The target was a cupin type-2 domain-containing protein from the Terrabacteria group.

Target sequence: MADPRRYQTLDGSTINELLHPKHDRVRGMSIAEATVAAGARTHPHRHRAGEEVYYTLSGEGVLQLGGRQERMQPGSIHLIEPGVDHSVTALADAPLRFLCVTAPPYSHEDTELTSPVEA

Starting minibinder sequence: MLFKSVDEAVEVFEETAKMVKEKMKDPEEARIIMEAVLIFFRNVVGRRFSEEDRRELFRRIGEIFDEAMN

Predicted starting complex, target first:
């Protein structure tokens, strides 16, 4: 594993892990910056246990959350509860960047991709 | 339970604020990150506590945020 803080996820976003208990003196949670390329859409996924807050930093997009859509724009806040399918689509004019605060700390093992092309 | 008591949650928030300040060279970036963490504590962590404990939690982490992010 080459870069423990910076990676692309299976959902297609680029992650910079700002704080994670694996590397930092933080407990019970993790904080990451996610970037979705302009015009791109992440694969739908859900977390078994993880509760997340998305805090949008720049760009605009749409969060598909369960059966509804939520607009993402700088300053937007979205709560994602465990088990809820979600995905993000960035508008075409700029990358969408947002913070993910997650508890328990983010893990690939807690994350399940769902049917990305059907939802 | 994410955290077992208000005291533990406050300790974690304070430790997190210190680490964010240490890691982020730009104070404004640190403030933005800690705003997101504060929102997480209010909407996710706080849900696990009674109304009485939630009020105490929010008061204490708000004070820490104000002191740390000046």

Every structure and binding outcome here was predicted by computer rather than measured.

Trial 1 was K23L, in the binder's first helix. K23 lay against target L19 and formed a salt bridge with target D24, although it also sat near the positive R5. Of the two, the starting design and the variant, the better predicted binder was the starting design, by a wide margin. The leucine only grazed target L18. Losing the salt bridge probably cost much more than escaping R5 saved.

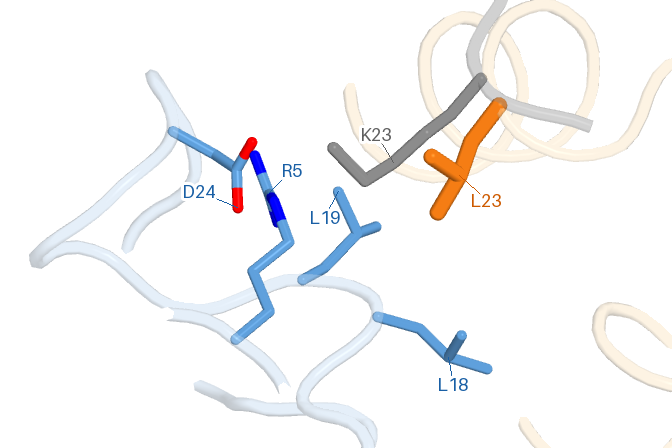
K23L beside target R5, L18, L19 and D24, with the old side chain in gray, the new one in orange and target residues in blue. Dashes in these pictures mark polar contacts in a single prediction; the description keeps to bonds found in a majority of the models.

Trial 2 was A36V, in helix 2, where the alanine rested on target Y55. The predicted outcome was a strongly destabilized complex. The variant could not be placed reliably on the target, so there were no new contacts to inspect. A branched side chain may have been too bulky here, and valine also suits a helix less well than alanine.

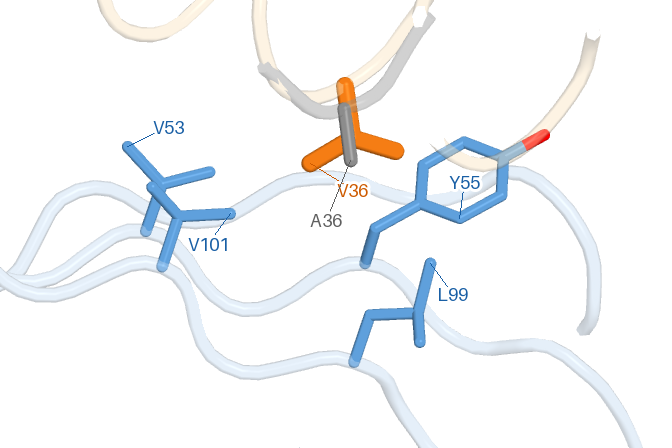
A36V with target V53, Y55, L99 and V101.

Trial 3, E15D, shortened a helix 1 side chain that formed a salt bridge with target R27. The prediction classed this mutation as affinity-reducing. Aspartate still paired with R27, so the contacts alone did not explain the loss. Poorer geometry or aspartate's lower helix propensity could have contributed.

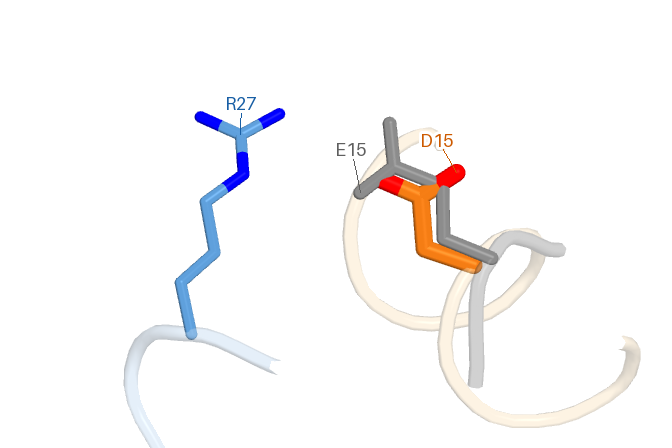
E15D with target R27.

Trial 4 was K23E, reversing the charge of the lysine that touched target L19 and paired with D24. Given this mutation, the binder was expected to bind far worse. No trustworthy bound arrangement emerged. Glutamate might have suited target R5 but would have repelled D24, and together with K23L this suggested that pairing with D24 mattered more.

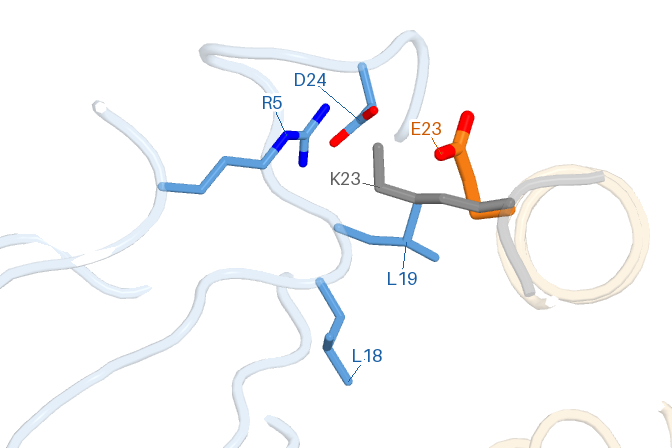
K23E with target R5, L18, L19 and D24.

Trial 5 combined E11R in helix 1 with E35I and F40Y in helix 2. E11 had paired with target R27, E35 had hydrogen-bonded to target Y55, and F40 had nestled against target E52, V53, V101, T102 and A103. The variant was predicted to bind much less avidly than the running best, still the starting design. Its position on the target was uncertain. Repulsion from R27 and a buried tyrosine hydroxyl were both plausible causes, but this trial could not separate the mutations.

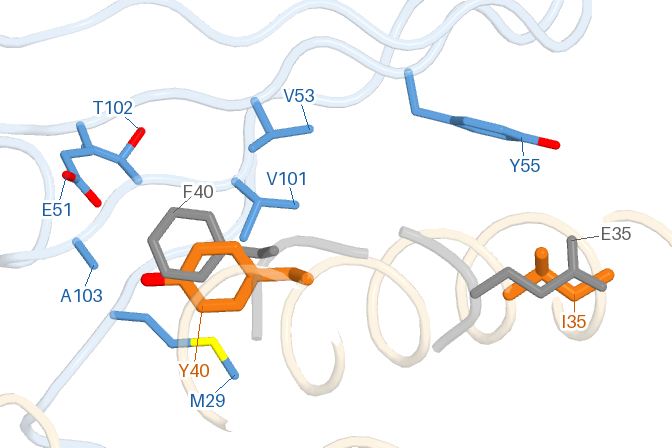
F40Y and E35I with target M29, E51, V53, Y55, V101, T102 and A103.

Trial 6 was E35F alone, replacing the glutamate that hydrogen-bonded to target Y55. What it produced was tighter predicted binding, and the variant became the running best. The phenylalanine lay against Y55, while binder V37 lost touch with target M29. Contact between the aromatic rings was probably worth more than a hydrogen bond that had to compete with water.

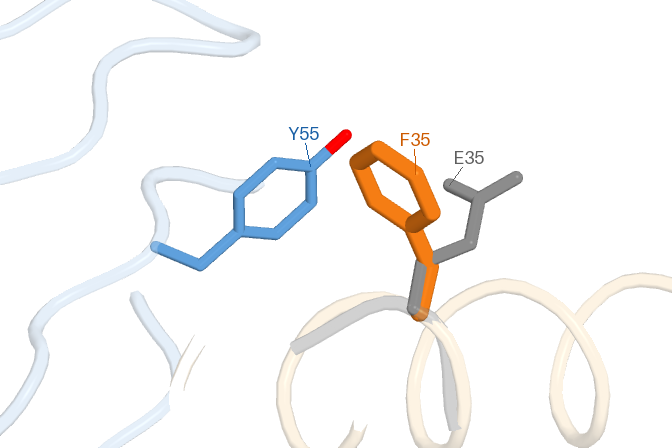
E35F with target Y55.

Trial 7 added D53G in helix 3, where the aspartate had no lasting contact with the target. Between the running best and this variant, neither was clearly the better predicted binder, and the mutation was not kept. Glycine made no lasting contact either, although binder V37 regained target M29. The position probably lay too far from the interface to matter.

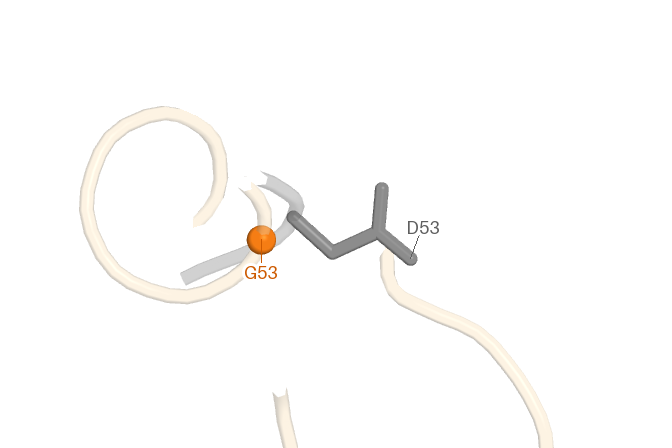
D53G, with no target residue near enough to draw.

Trial 8 was F40Q, replacing the ring that sat on target strand residues V53, V101, T102 and A103. The computed outcome was a less stable complex. Glutamine reached V53 and V101 but not the other two. Nearby packing rearranged, with binder I39 trading target Y55 for V53, and binder R47 lost its salt bridge to target E81. A polar amide was probably a poor substitute on this largely hydrophobic patch.

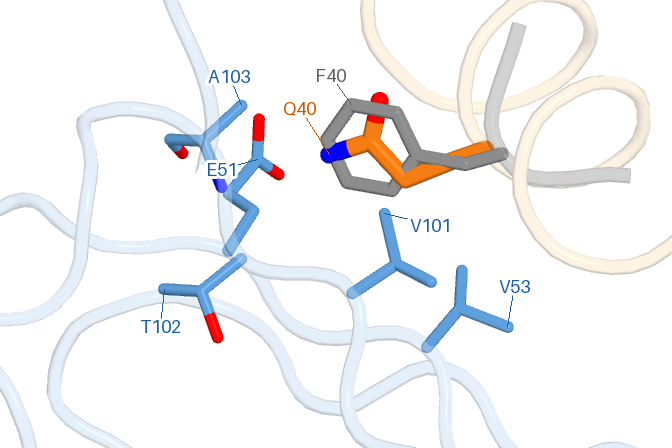
F40Q with target E51, V53, V101, T102 and A103.

Trial 9 was R47K, at the helix 2 arginine that paired with target loop residue E81. It was classed as affinity-neutral in the prediction and was not carried forward. Lysine formed salt bridges with both target E51 and E81. Either positive side chain apparently served, and the extra pairing brought no clear gain.

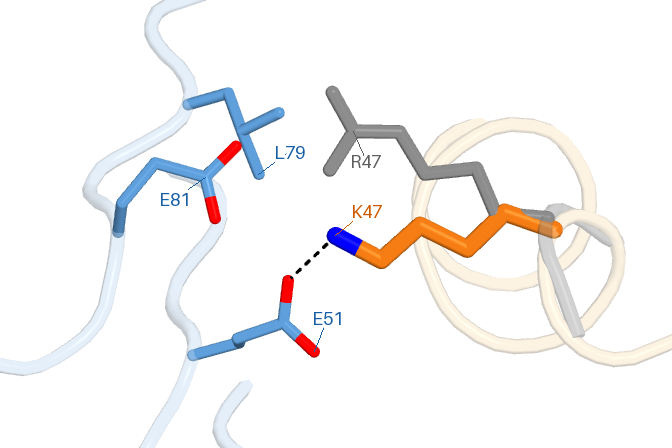
R47K with target E51, L79 and E81.

Trial 10 combined A36L, F40H and R47N. In the running best, A36 touched target Y55 and L99, F40 covered the patch around target V53 and V101, and R47 paired with target E81. With these changes, the binder was expected to bind far worse. The modelling gave no dependable placement. Crowding at position 36, added polarity at 40 and lost charge at 47 could each have contributed.

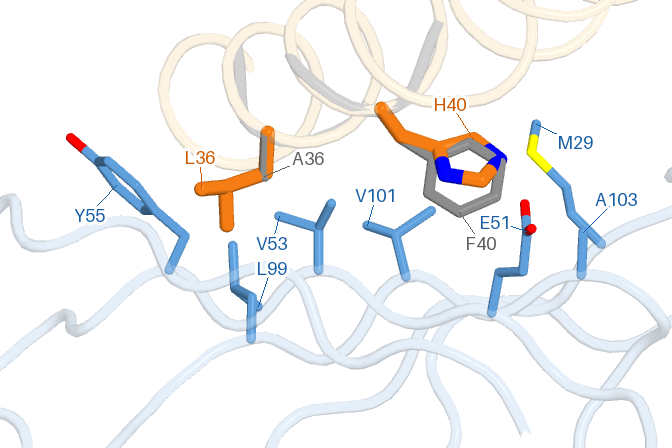
F40H and A36L, with the variant overlaid on the earlier design's pose, beside target M29, E51, V53, Y55, L99, V101 and A103.

Trial 11 was M19Q, in helix 1, where methionine lay against target L19 and R25. The variant was predicted to bind more avidly than the running best and took its place, carrying E35F and M19Q. Glutamine kept both contacts and added a hydrogen bond to the backbone of R25, while binder K23 settled against target D24. The amide probably helped anchor this target loop while retaining much of methionine's reach.

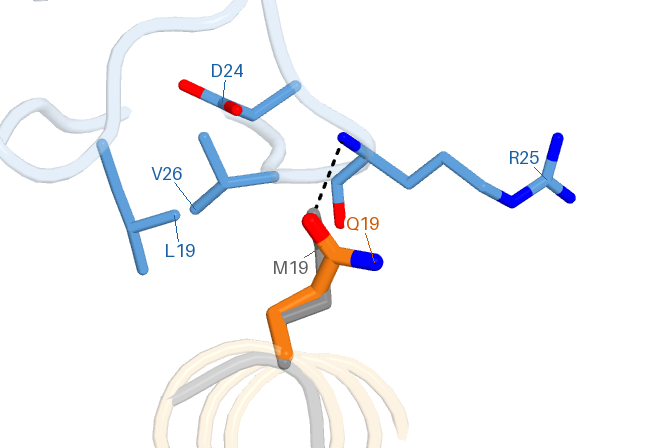
M19Q with target L19, D24, R25 and V26.

Trial 12 repeated D53G on the new running best, in which that aspartate still had no persistent target partner. The mutation produced essentially unaltered predicted binding and was left out. Glycine again found no partner, consistent with a position outside the interface.

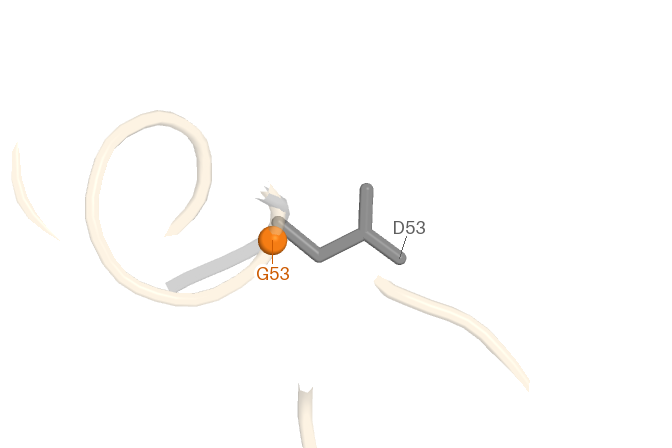
D53G, with no target residue within drawing range.

Trial 13 was F40L, at the phenylalanine then touching target V53, V101 and A103. Of the two designs, the running best was the better predicted binder. Leucine kept those contacts and added target M29, but binder A36 lost target L99, and binder I39 again moved from target Y55 to V53. Hydrophobicity alone seemed insufficient. The larger, flat ring may have filled the site better and held helix 2 in position.

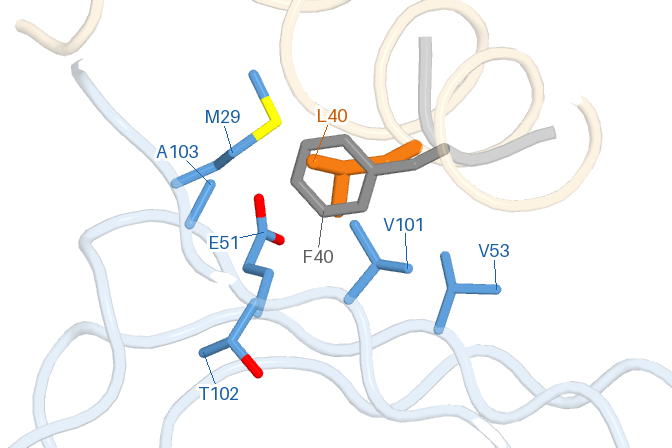
F40L with target M29, E51, V53, V101, T102 and A103.

Trial 14 was M24F, in the loop after helix 1, where methionine leaned on target L18. In the prediction, this left the stability of the complex about the same, so the running best stood. Phenylalanine also leaned on L18, while binder Q19 lost contact with target L19. This spot apparently accepted a ring without rewarding it.

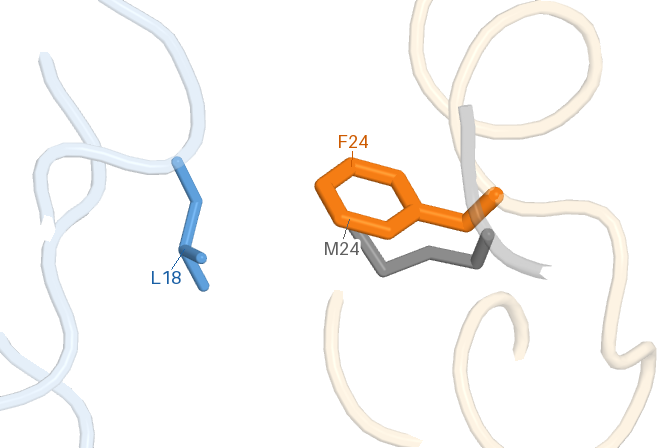
M24F with target L18.

Trial 15 was F40Y by itself, adding a hydroxyl to the ring that touched target V53, V101 and A103. The prediction put it down as strongly affinity-reducing. No reliable binding mode was found. The hydroxyl probably lacked room or a hydrogen-bonding partner in a site that suited phenylalanine. F40Y could therefore have been enough to explain trial 5, though that did not clear the other mutations made there.

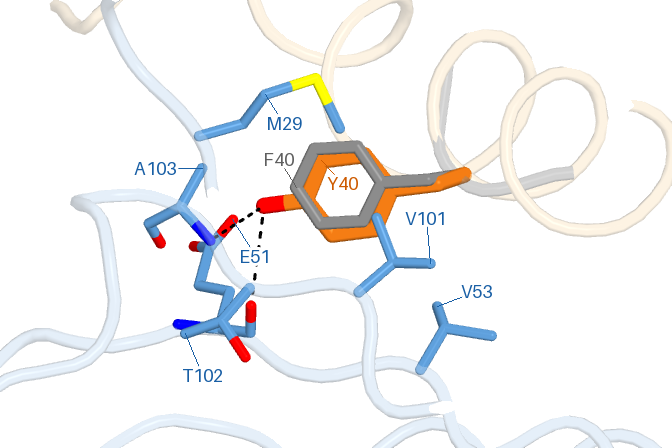
F40Y with target M29, E51, V53, V101, T102 and A103.

Trial 16 combined M24I in the loop with I32T and N43L in helix 2. M24 had rested on target L18, I32 had only brushed target Y55, L57 and L99, and N43 had lain against target L79. Given all three, the binder was expected to bind better, and they joined E35F and M19Q in the running best.

I24 had no persistent target contact, T32 brushed the same residues as before, and L43 just reached target I77. Binder K23 also lost target L19, and binder E29 came near the likewise negative target E33. These contacts did not explain the gain, and no single mutation could be credited.

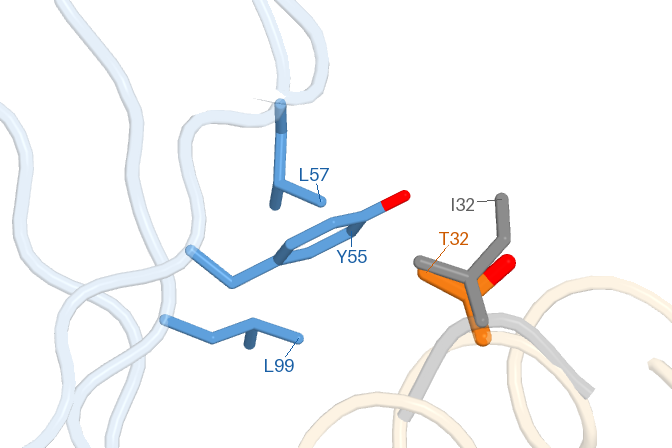
I32T with target Y55, L57 and L99.

Trial 17 was Q19K. The glutamine had touched target R25 and V26 and hydrogen-bonded to the R25 backbone. The variant was predicted to bind less avidly than the running best. Lysine lay against target L19, R25 and V26 but lacked the hydrogen bond, and binder V20 lost target L19. Since methionine had also packed here without that bond, the amide was the likely source of glutamine's advantage over both.

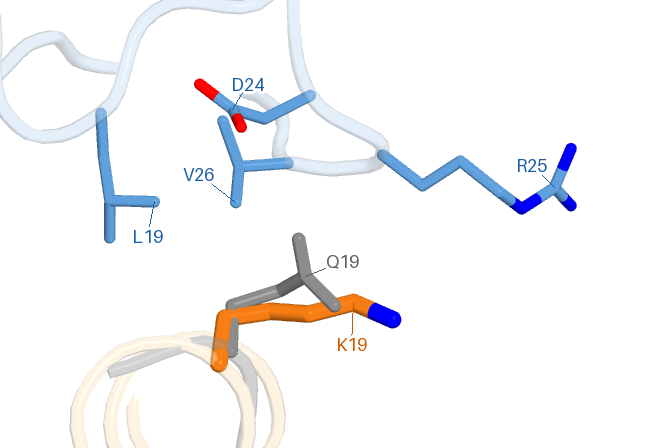
Q19K with target L19, D24, R25 and V26.

Trial 18 was V37A, trimming a helix 2 residue that touched target M29 and I31. The result was much the same predicted binding, and valine stayed. Alanine only skimmed target I31 and V101, and binder T16 lost target M29. The surrounding hydrophobic residues probably carried enough of the interface to absorb the loss.

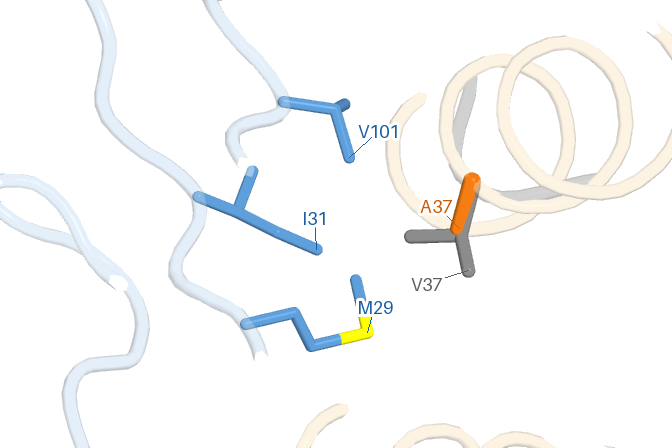
V37A with target M29, I31 and V101.

The best design overall came from trial 16 and carried M19Q, M24I, I32T, E35F and N43L. It was predicted to bind far better than the starting design, and its interface was modelled with confidence.

Final sequence: MLFKSVDEAVEVFEETAKQVKEKIKDPEEARTIMFAVLIFFRLVVGRRFSEEDRRELFRRIGEIFDEAMN

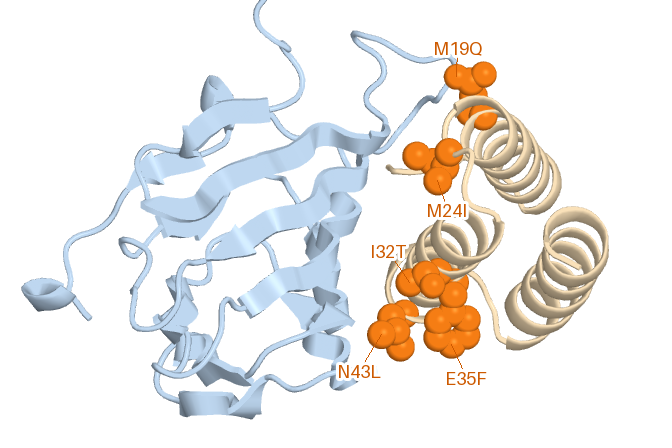
The whole final complex, with the target in pale blue, the binder in pale orange and the side chains that differ from the start as orange spheres.

Taken together, the predictions favored a hydrophobic face on helix 2, built from binder I33, F35, A36, I39, F40 and F41 and laid mainly across the target's strands. Position 40 did best as phenylalanine against target V53, V101 and A103, position 35 preferred phenylalanine to glutamate beside target Y55, and position 36 did best as a small alanine.

At the target's loops, the predictions favored specific polar partners: glutamine at binder position 19 for the R25 backbone, lysine at 23 for D24, and glutamate rather than aspartate at 15 for R27. Binder E8 and E11 also paired with target R27, and binder R48 with target E51, though none was tested alone. Arginine and lysine served about equally at 47, and positions 24, 37 and 53 tolerated the changes tried. M24I, I32T and N43L were favored only as a set. The changes to avoid, according to the predictions, were removing the positive charge at 23, adding bulk at 36, giving up the amide at 19, and making position 40 smaller or more polar, even by one hydroxyl.